The patch of the target that this nanobody covers is mixed: charged helix faces, an exposed tryptophan on a strand, loops that offer backbone groups for hydrogen bonding, and a greasier area near the C-terminal end. The target is a VRR-NUC domain-containing protein from Enterococcus. Every structure here is a computed model, and whether a mutation helped, hurt or did nothing was also judged by computation, not at the bench.

Target sequence: MILEKDVESYFKKQIEKKGAWCPKWESPGTRGVPDRLVFLPEGRITVVEMKRPKGGVVSKSQKKIAEKLRDLGHSVWHCYSKEEADWLINTFEEMGWLQ

Starting nanobody: QVQLVESGGGLVQAGDSLRLACAASGITSSIDEMGWFRQAPGKEREYIARIRVRGGRTYYADSVKGRYTISRDNAKNTAYLQMNSLKPEDTANYYCAALAYVETGGRFYAKLYWGQGTQVTVSS

The predicted pose of the binder on its target:
């Protein structure tokens, strides 16, 4: 069984190999923030919500925070598996966010 | 699936204006944001302008701020990029992109779709 922490650990390791920094985002006063901040080269920042492969769903509070972030011009990404983590990193490379 | 077709590229002189269009077709109701990237030879692709479908809020890279304007015709599912005061350094292949969100069983998937690109060449 693959847990959310296994997907999260994999994503962090893989993207940090590419020159990003992927710390956990904790906001005690605000529910539903994405799990990870992703600091990318050239001063770019994005966020990734990690979900367990089996039974992972996005909560109402997470949807509200994601919409707020998108309204401010920040992309919000979701990651449910190691395969999706690889896809997401490739997408960032295609966008010129990673080399 | 979403398909994007760009138009409006070409050769212009420094100081000229040009308007690009990006028509979206297919499952367009899933599109949350449309935008424009550009890539000059030997350089990385740059995200230069984007517009949220809901609410129409826009964002620009500093390199084009004040000179470029993105807009969208919701009825036509078409985004436009008005480029004013063009400079030779704006020469690039311009790509339309659409970020779509698809919900299945409480899961959200982000999909990024690309157009084929349209060349803009600005001569001095």

Numbering runs straight along each chain, so it isn't a standard antibody scheme. In the starting model, binder D32 paired with the target's R70, and binder R52 and R54 faced its E67 and D71. In CDR3, L99 and A110 lay against the target's W77, F108 covered V58 and H78, and L112 sat by T91 and M95. That was the first working design.

### D32->T + Y109->G

D32, in CDR1, made a salt bridge with the target's R70, though it also sat near the like-charged E67. Y109, in CDR3, rested on the target's Y80. Carrying D32->T + Y109->G, the binder was predicted to attach far less firmly, so the working design stayed. The model settled on no reliable arrangement, leaving no new contacts to read. A likely factor is that threonine has no charge to offer R70.

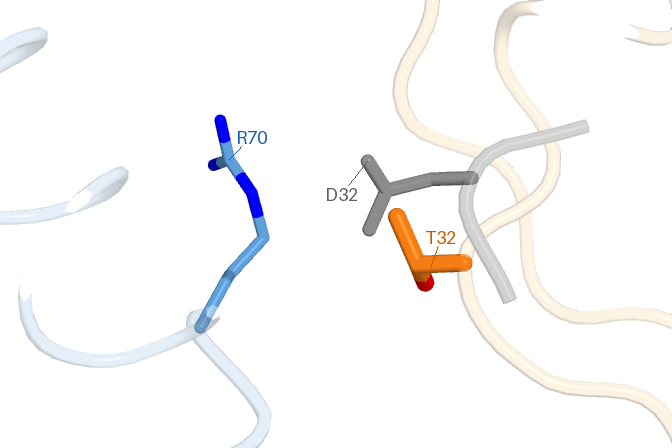
D32->T in orange over the old side chain in gray, with the target's R70 in blue. The close-ups each come from a single predicted structure, whose polar contacts are dashed; the description keeps to bonds found in a majority of the models.

### L99->F + R107->Y

Both positions are in CDR3. L99 lay against the target's W77, while R107 hydrogen-bonded to the backbone of P53 and rested on Y80. L99->F + R107->Y was predicted to weaken binding by a large margin, and the mutant was dropped. Its placement was too uncertain to give contacts. Tyrosine is shorter than arginine and uncharged, so the link to P53 may have been lost.

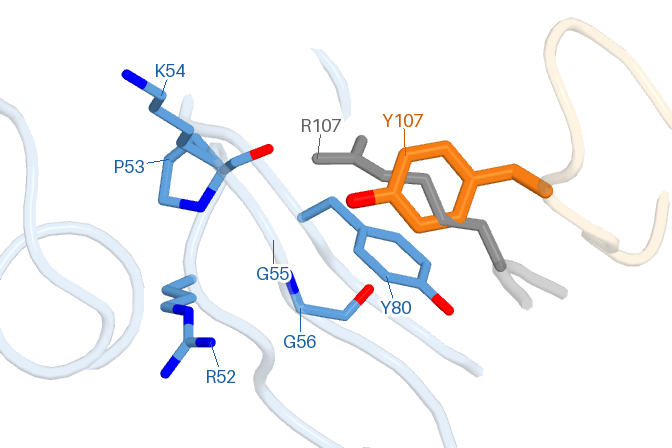
R107->Y, laid onto the earlier design's pose, near the target's P53 and Y80.

### Y59->W + L99->A

Y59, in CDR2, hydrogen-bonded to the backbone of the target's L72 and G73 and lay against G73. L99 again covered W77. With Y59->W + L99->A included, the binder was expected to underperform the working design, which was kept. No trustworthy pose came out. One plausible reason is that alanine is too small to cover much of W77.

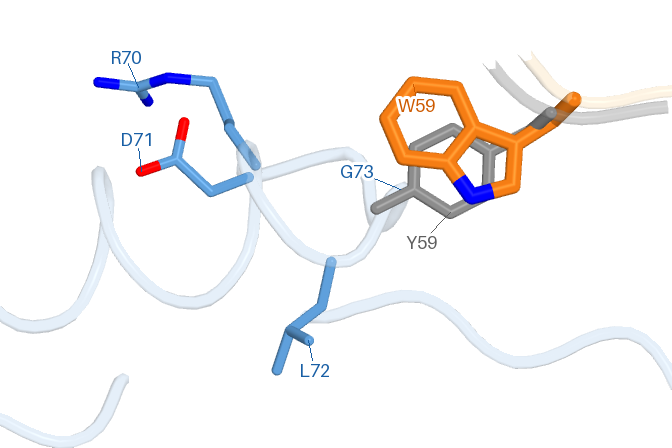
Y59->W near the target's R70, D71, L72 and G73.

### R54->L + G106->L

R54, in CDR2, paired with the target's E67. G106, in CDR3, shared a backbone-to-backbone hydrogen bond with V58. The R54->L + G106->L mutant was predicted to engage the target much less strongly than the working design did, and it went no further. The interface could not be modelled with confidence. Leucine cannot answer the charge of E67, which may be part of the problem.

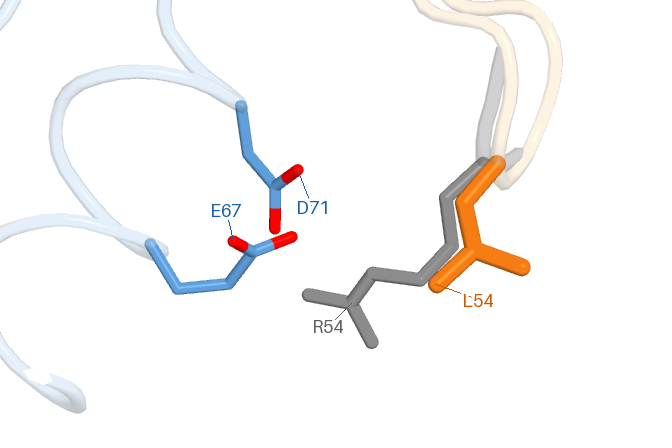
R54->L, laid onto the earlier design's pose, near the target's E67 and D71.

### Y59->K + L112->Y

Y59 made the backbone hydrogen bonds to L72 and G73 described above. L112, late in CDR3, sat against the target's T91 and M95. Carrying Y59->K + L112->Y, the binder was predicted to attach about as firmly as before, so the working design was not replaced. Y112 kept both T91 and M95, but K59 ended up near the target's R44, a like charge. Several neighboring contacts also went, including binder R52's salt bridge with D71. The contacts alone don't explain why the prediction held level.

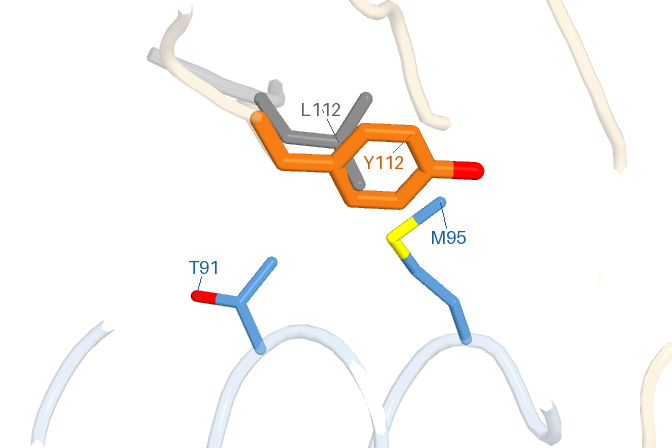
L112->Y beside the target's T91 and M95.

### R107->F + F108->Y

R107 held the backbone of the target's P53 and rested on Y80. F108 covered V58 and H78, and its own backbone hydrogen-bonded to Y80. R107->F + F108->Y was predicted to weaken binding severely, and the working design stood. No dependable pose emerged. Phenylalanine's side chain cannot hydrogen-bond to P53 as the arginine did, which may have contributed.

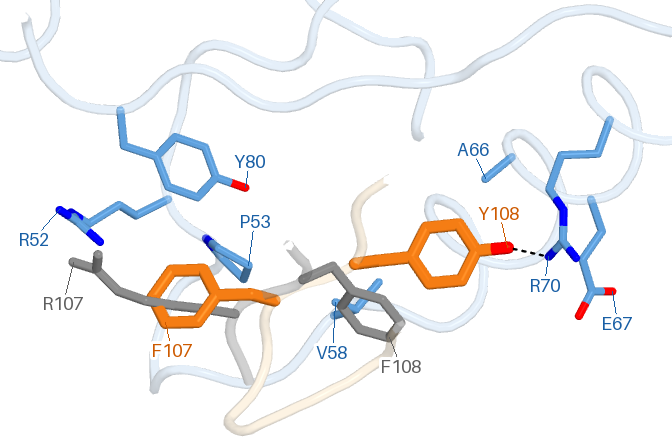
R107->F + F108->Y near the target's P53, V58 and Y80.

### R52->Y + L99->K

R52, in CDR2, formed salt bridges with the target's E67 and D71 and lay along R70. L99 covered W77. As long as R52->Y + L99->K was included, the binder was expected to fall behind the working design, which carried on unchanged. K99 still lay against W77 and gained a hydrogen bond to S75, but Y52 touched only G73. Losing the positive charge opposite E67 and D71 probably hurt.

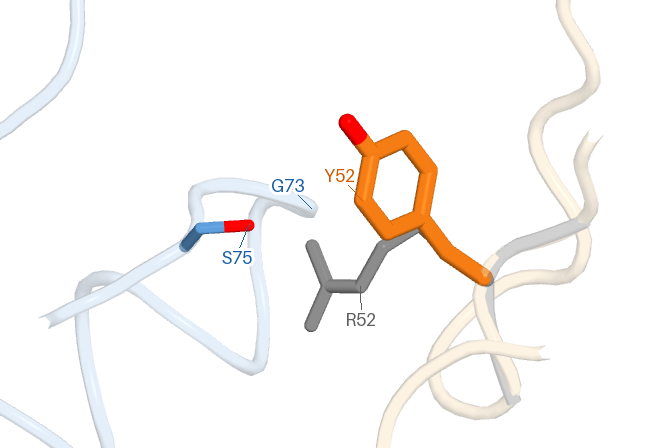
R52->Y, with the old binder laid onto the new pose, near the target's G73 and S75.

### R52->T + R54->H

Here both CDR2 arginines changed: R52, paired with the target's E67 and D71, and R54, paired with E67. The R52->T + R54->H mutant was predicted to engage the target less strongly than the working design did, and it was set aside. T52 only grazed G73, and H54 had slight contact with R70, D71 and G73. The likely cost was the lost salt bridges to the target's acidic residues.

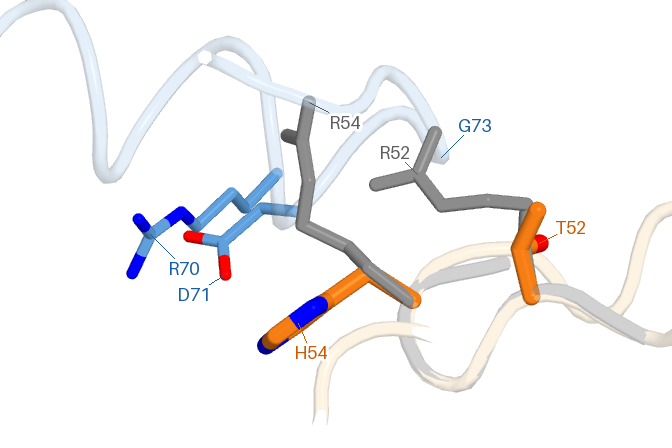
R52->T + R54->H, with the old binder laid onto the new pose, near the target's R70, D71 and G73.

### F108->I + A110->Y

F108 covered the target's V58 and H78, with a backbone hydrogen bond to Y80. A110, two residues on, made a small contact with W77. Carrying F108->I + A110->Y, the binder was predicted to attach more firmly, and this mutant became the working design. I108 kept its old contacts and added K63. Y110 spread over S75, V76 and W77 and hydrogen-bonded to the backbone of V76. The whole pose shifted, and R52 now hydrogen-bonded to S75 and the backbone of G73. The larger aromatic side chain at 110 plausibly helped, but the pair was not separated.

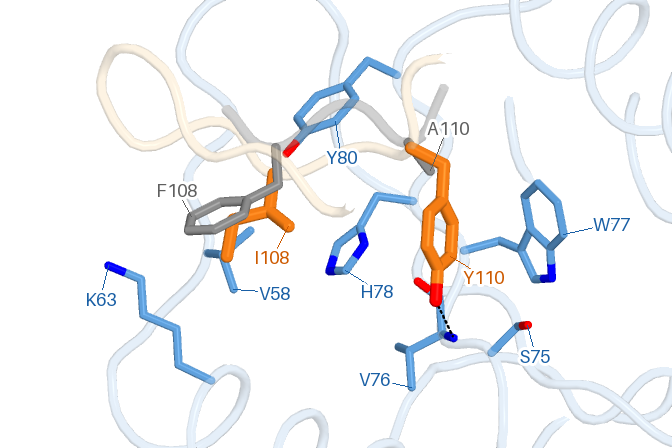
F108->I + A110->Y near the target's V58, K63, V76, W77 and H78.

### R52->Q + I108->H

In the shifted pose, R52 hydrogen-bonded to the target's S75 and the backbone of G73. I108 covered V58, K63 and H78. R52->Q + I108->H was predicted to weaken binding, so the working design was retained. Q52 barely met R44 and G73, and H108 let go of K63 while keeping V58, H78 and the backbone bond to Y80. Histidine is more polar than isoleucine, which may suit V58 less well.

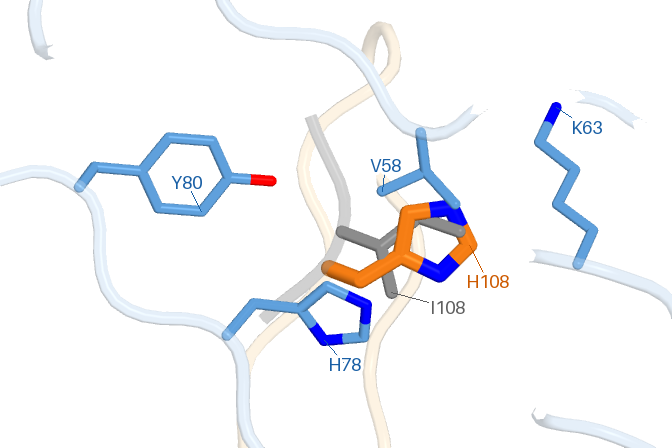
I108->H near the target's V58, K63, H78 and Y80.

### D32->E + Y101->T

D32 still paired with the target's R70. Y101, in CDR3, lay across R70 and H78. With D32->E + Y101->T included, the binder was expected to trail the working design by a wide margin, and it was not adopted. E32 kept the salt bridge with R70 and even added a hydrogen bond to S75, whereas T101 scarcely met R70. The lost aromatic surface at 101 is therefore a reasonable suspect, though the shorter acid at 32 may matter too.

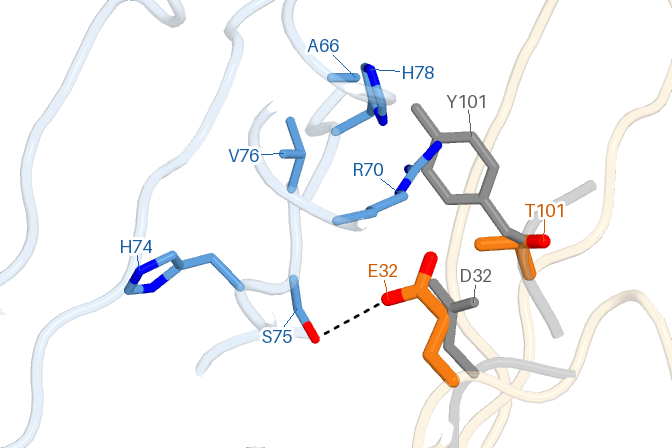
D32->E + Y101->T near the target's R70, S75 and H78.

### G55->S + L112->F

Neither G55, in CDR2, nor L112 had a steady contact with the target in the shifted pose. The G55->S + L112->F mutant was predicted to engage the target much more strongly than the working design did, and it took over that role. S55 still touched nothing steadily, but F112 reached W87 and T91. Nearby, R45 gained a salt bridge with E94, and R50 a hydrogen bond to the backbone of M95. An aromatic ring meeting W87 fits this greasy spot, although serine's share was not tested alone.

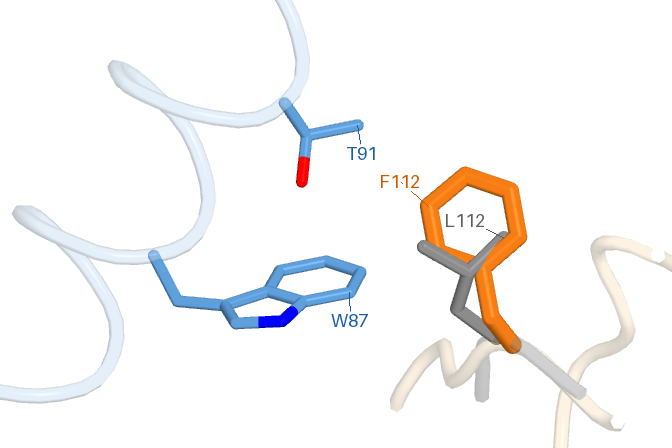
L112->F beside the target's W87 and T91.

### L99->R + I108->S

L99 covered the target's W77, and I108 covered V58, K63 and H78. Carrying L99->R + I108->S, the binder was predicted to attach far less firmly, leaving the working design in place. The model gave no clear pose. Serine is small and polar, so it probably offered V58 too little greasy surface.

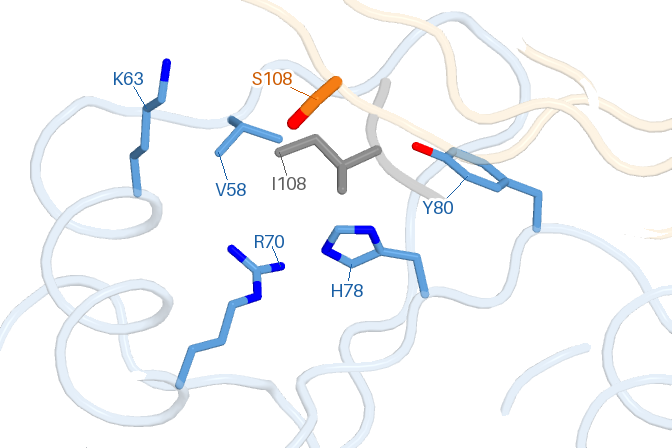
I108->S near the target's V58, K63, H78 and Y80.

### R50->H + Y110->R

R50, in CDR2, hydrogen-bonded to the backbone of the target's M95 and lay against that residue. Y110 was surrounded by S75, V76, W77 and W87. R50->H + Y110->R was predicted to weaken binding drastically, and the mutant was discarded. Its contacts could not be read reliably. Swapping an aromatic ring for a charged chain between two tryptophans may have been costly.

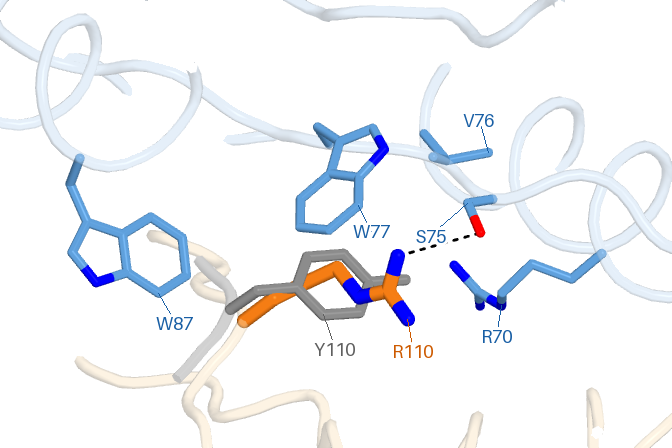
Y110->R near the target's S75, V76, W77 and W87.

### E33->Q + F112->Y

E33, in CDR1, made only slight contact with the target's M95. F112 lay against W87 and T91. As long as E33->Q + F112->Y was included, the binder was expected to fall well short of the working design, which remained. Q33 gained a hydrogen bond to S75, but Y112 kept W87 and lost T91, and R45 lost its salt bridge with E94. Tyrosine's added polarity may fit this greasy spot less well in the shifted pose.

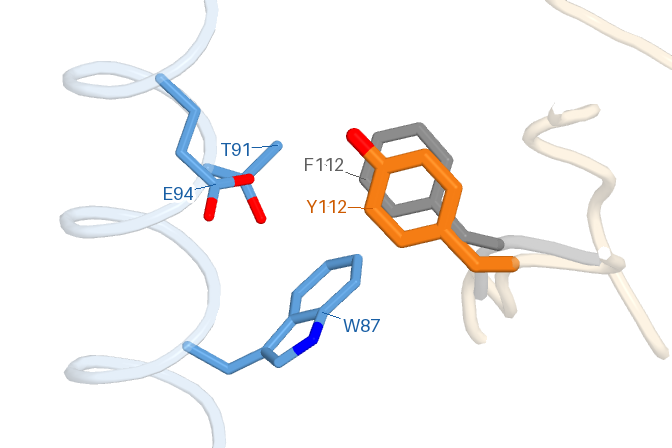
F112->Y near the target's W87, T91 and E94.

### E33->D + R52->N

E33 again had only light contact with M95. R52 hydrogen-bonded to the target's S75 and the backbone of G73. The E33->D + R52->N mutant was predicted to engage the target more strongly than the working design did, so it became the new one. D33 still only grazed M95. N52 kept the hydrogen bond to G73's backbone and lay against that glycine, while Y59 gained M95 and G96. A compact polar side chain seems to suit G73, but the gain can't be assigned to either mutation.

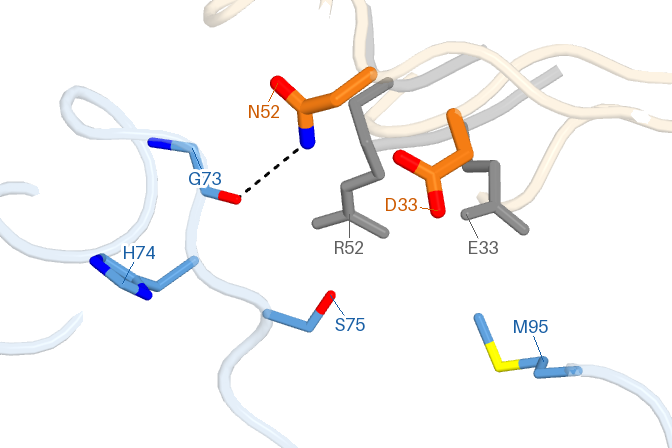
R52->N + E33->D near the target's G73, S75 and M95.

### D32->V + Y110->F

D32 held its salt bridge with the target's R70. Y110 lay against S75, V76 and W77 and hydrogen-bonded to V76's backbone. Carrying D32->V + Y110->F, the binder was predicted to attach far less firmly, and the working design was left alone. V32 hardly met R70. F110 still covered V76 and W77, but its hydrogen bond was gone. Losing both polar links is the simplest explanation.

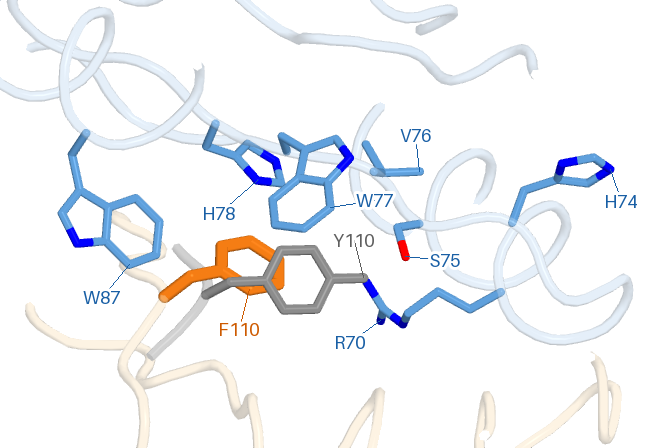
Y110->F near the target's S75, V76, W77 and W87.

### D32->M + I108->T

D32 was paired with the target's R70, and I108 covered V58, K63 and H78. D32->M + I108->T was predicted to weaken binding greatly, so the working design stayed. M32 lay against R70 and G73 without any charge pairing, and T108 kept H78 and the backbone bond to Y80 but lost V58 and K63. The pose moved as well. The missing negative charge beside R70 probably mattered.

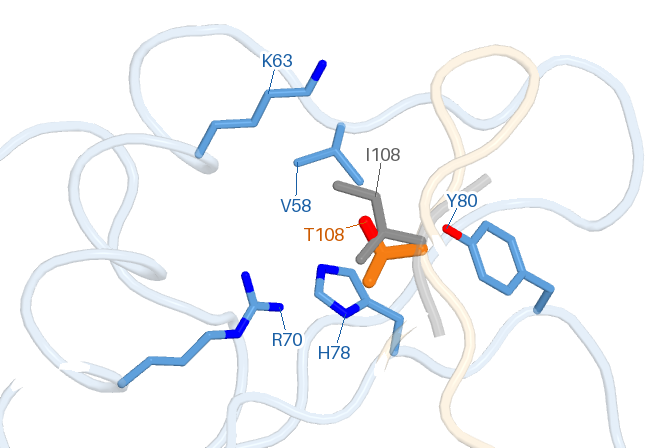
I108->T near the target's V58, K63, H78 and Y80.

### What this target wants from a binder

The best design overall was the one carrying F108->I, A110->Y, G55->S, L112->F, E33->D and R52->N, predicted to bind far more strongly than the start.

Final sequence: QVQLVESGGGLVQAGDSLRLACAASGITSSIDDMGWFRQAPGKEREYIARINVRSGRTYYADSVKGRYTISRDNAKNTAYLQMNSLKPEDTANYYCAALAYVETGGRIYYKFYWGQGTQVTVSS

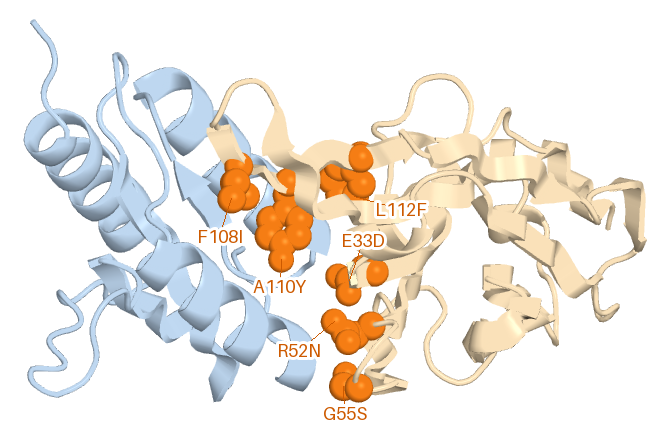
The whole final complex, target pale blue and binder pale orange, with the side chains that differ from the start as orange spheres.

The predictions favor an acid at 32 to pair with the target's R70, and specifically aspartate: threonine, valine and methionine all came out far worse, and so did glutamate, though always alongside a second mutation. Position 110 wants an aromatic that can also hydrogen-bond, here tyrosine, against V76 and W77; arginine and phenylalanine both came in losing pairs.

Position 108 favors a greasy side chain over V58 and H78, with isoleucine ahead of histidine, serine and threonine. At 112, phenylalanine against W87 and T91 looks best in the final pose, while tyrosine held level only in the earlier one. Leucine at 99 covers W77, and none of its replacements came in a winning pair.

In CDR2, asparagine at 52 meets G73, and R54 now pairs with D71; leucine and histidine at 54 both came in weaker mutants. R107 is best left as arginine, reaching P53's backbone and E84. What to avoid, then, is uncharged side chains opposite R70, small or polar ones over V58, and a charge at 110 among the tryptophans. Because mutations came in pairs, each of these lessons is a lean, not a proof.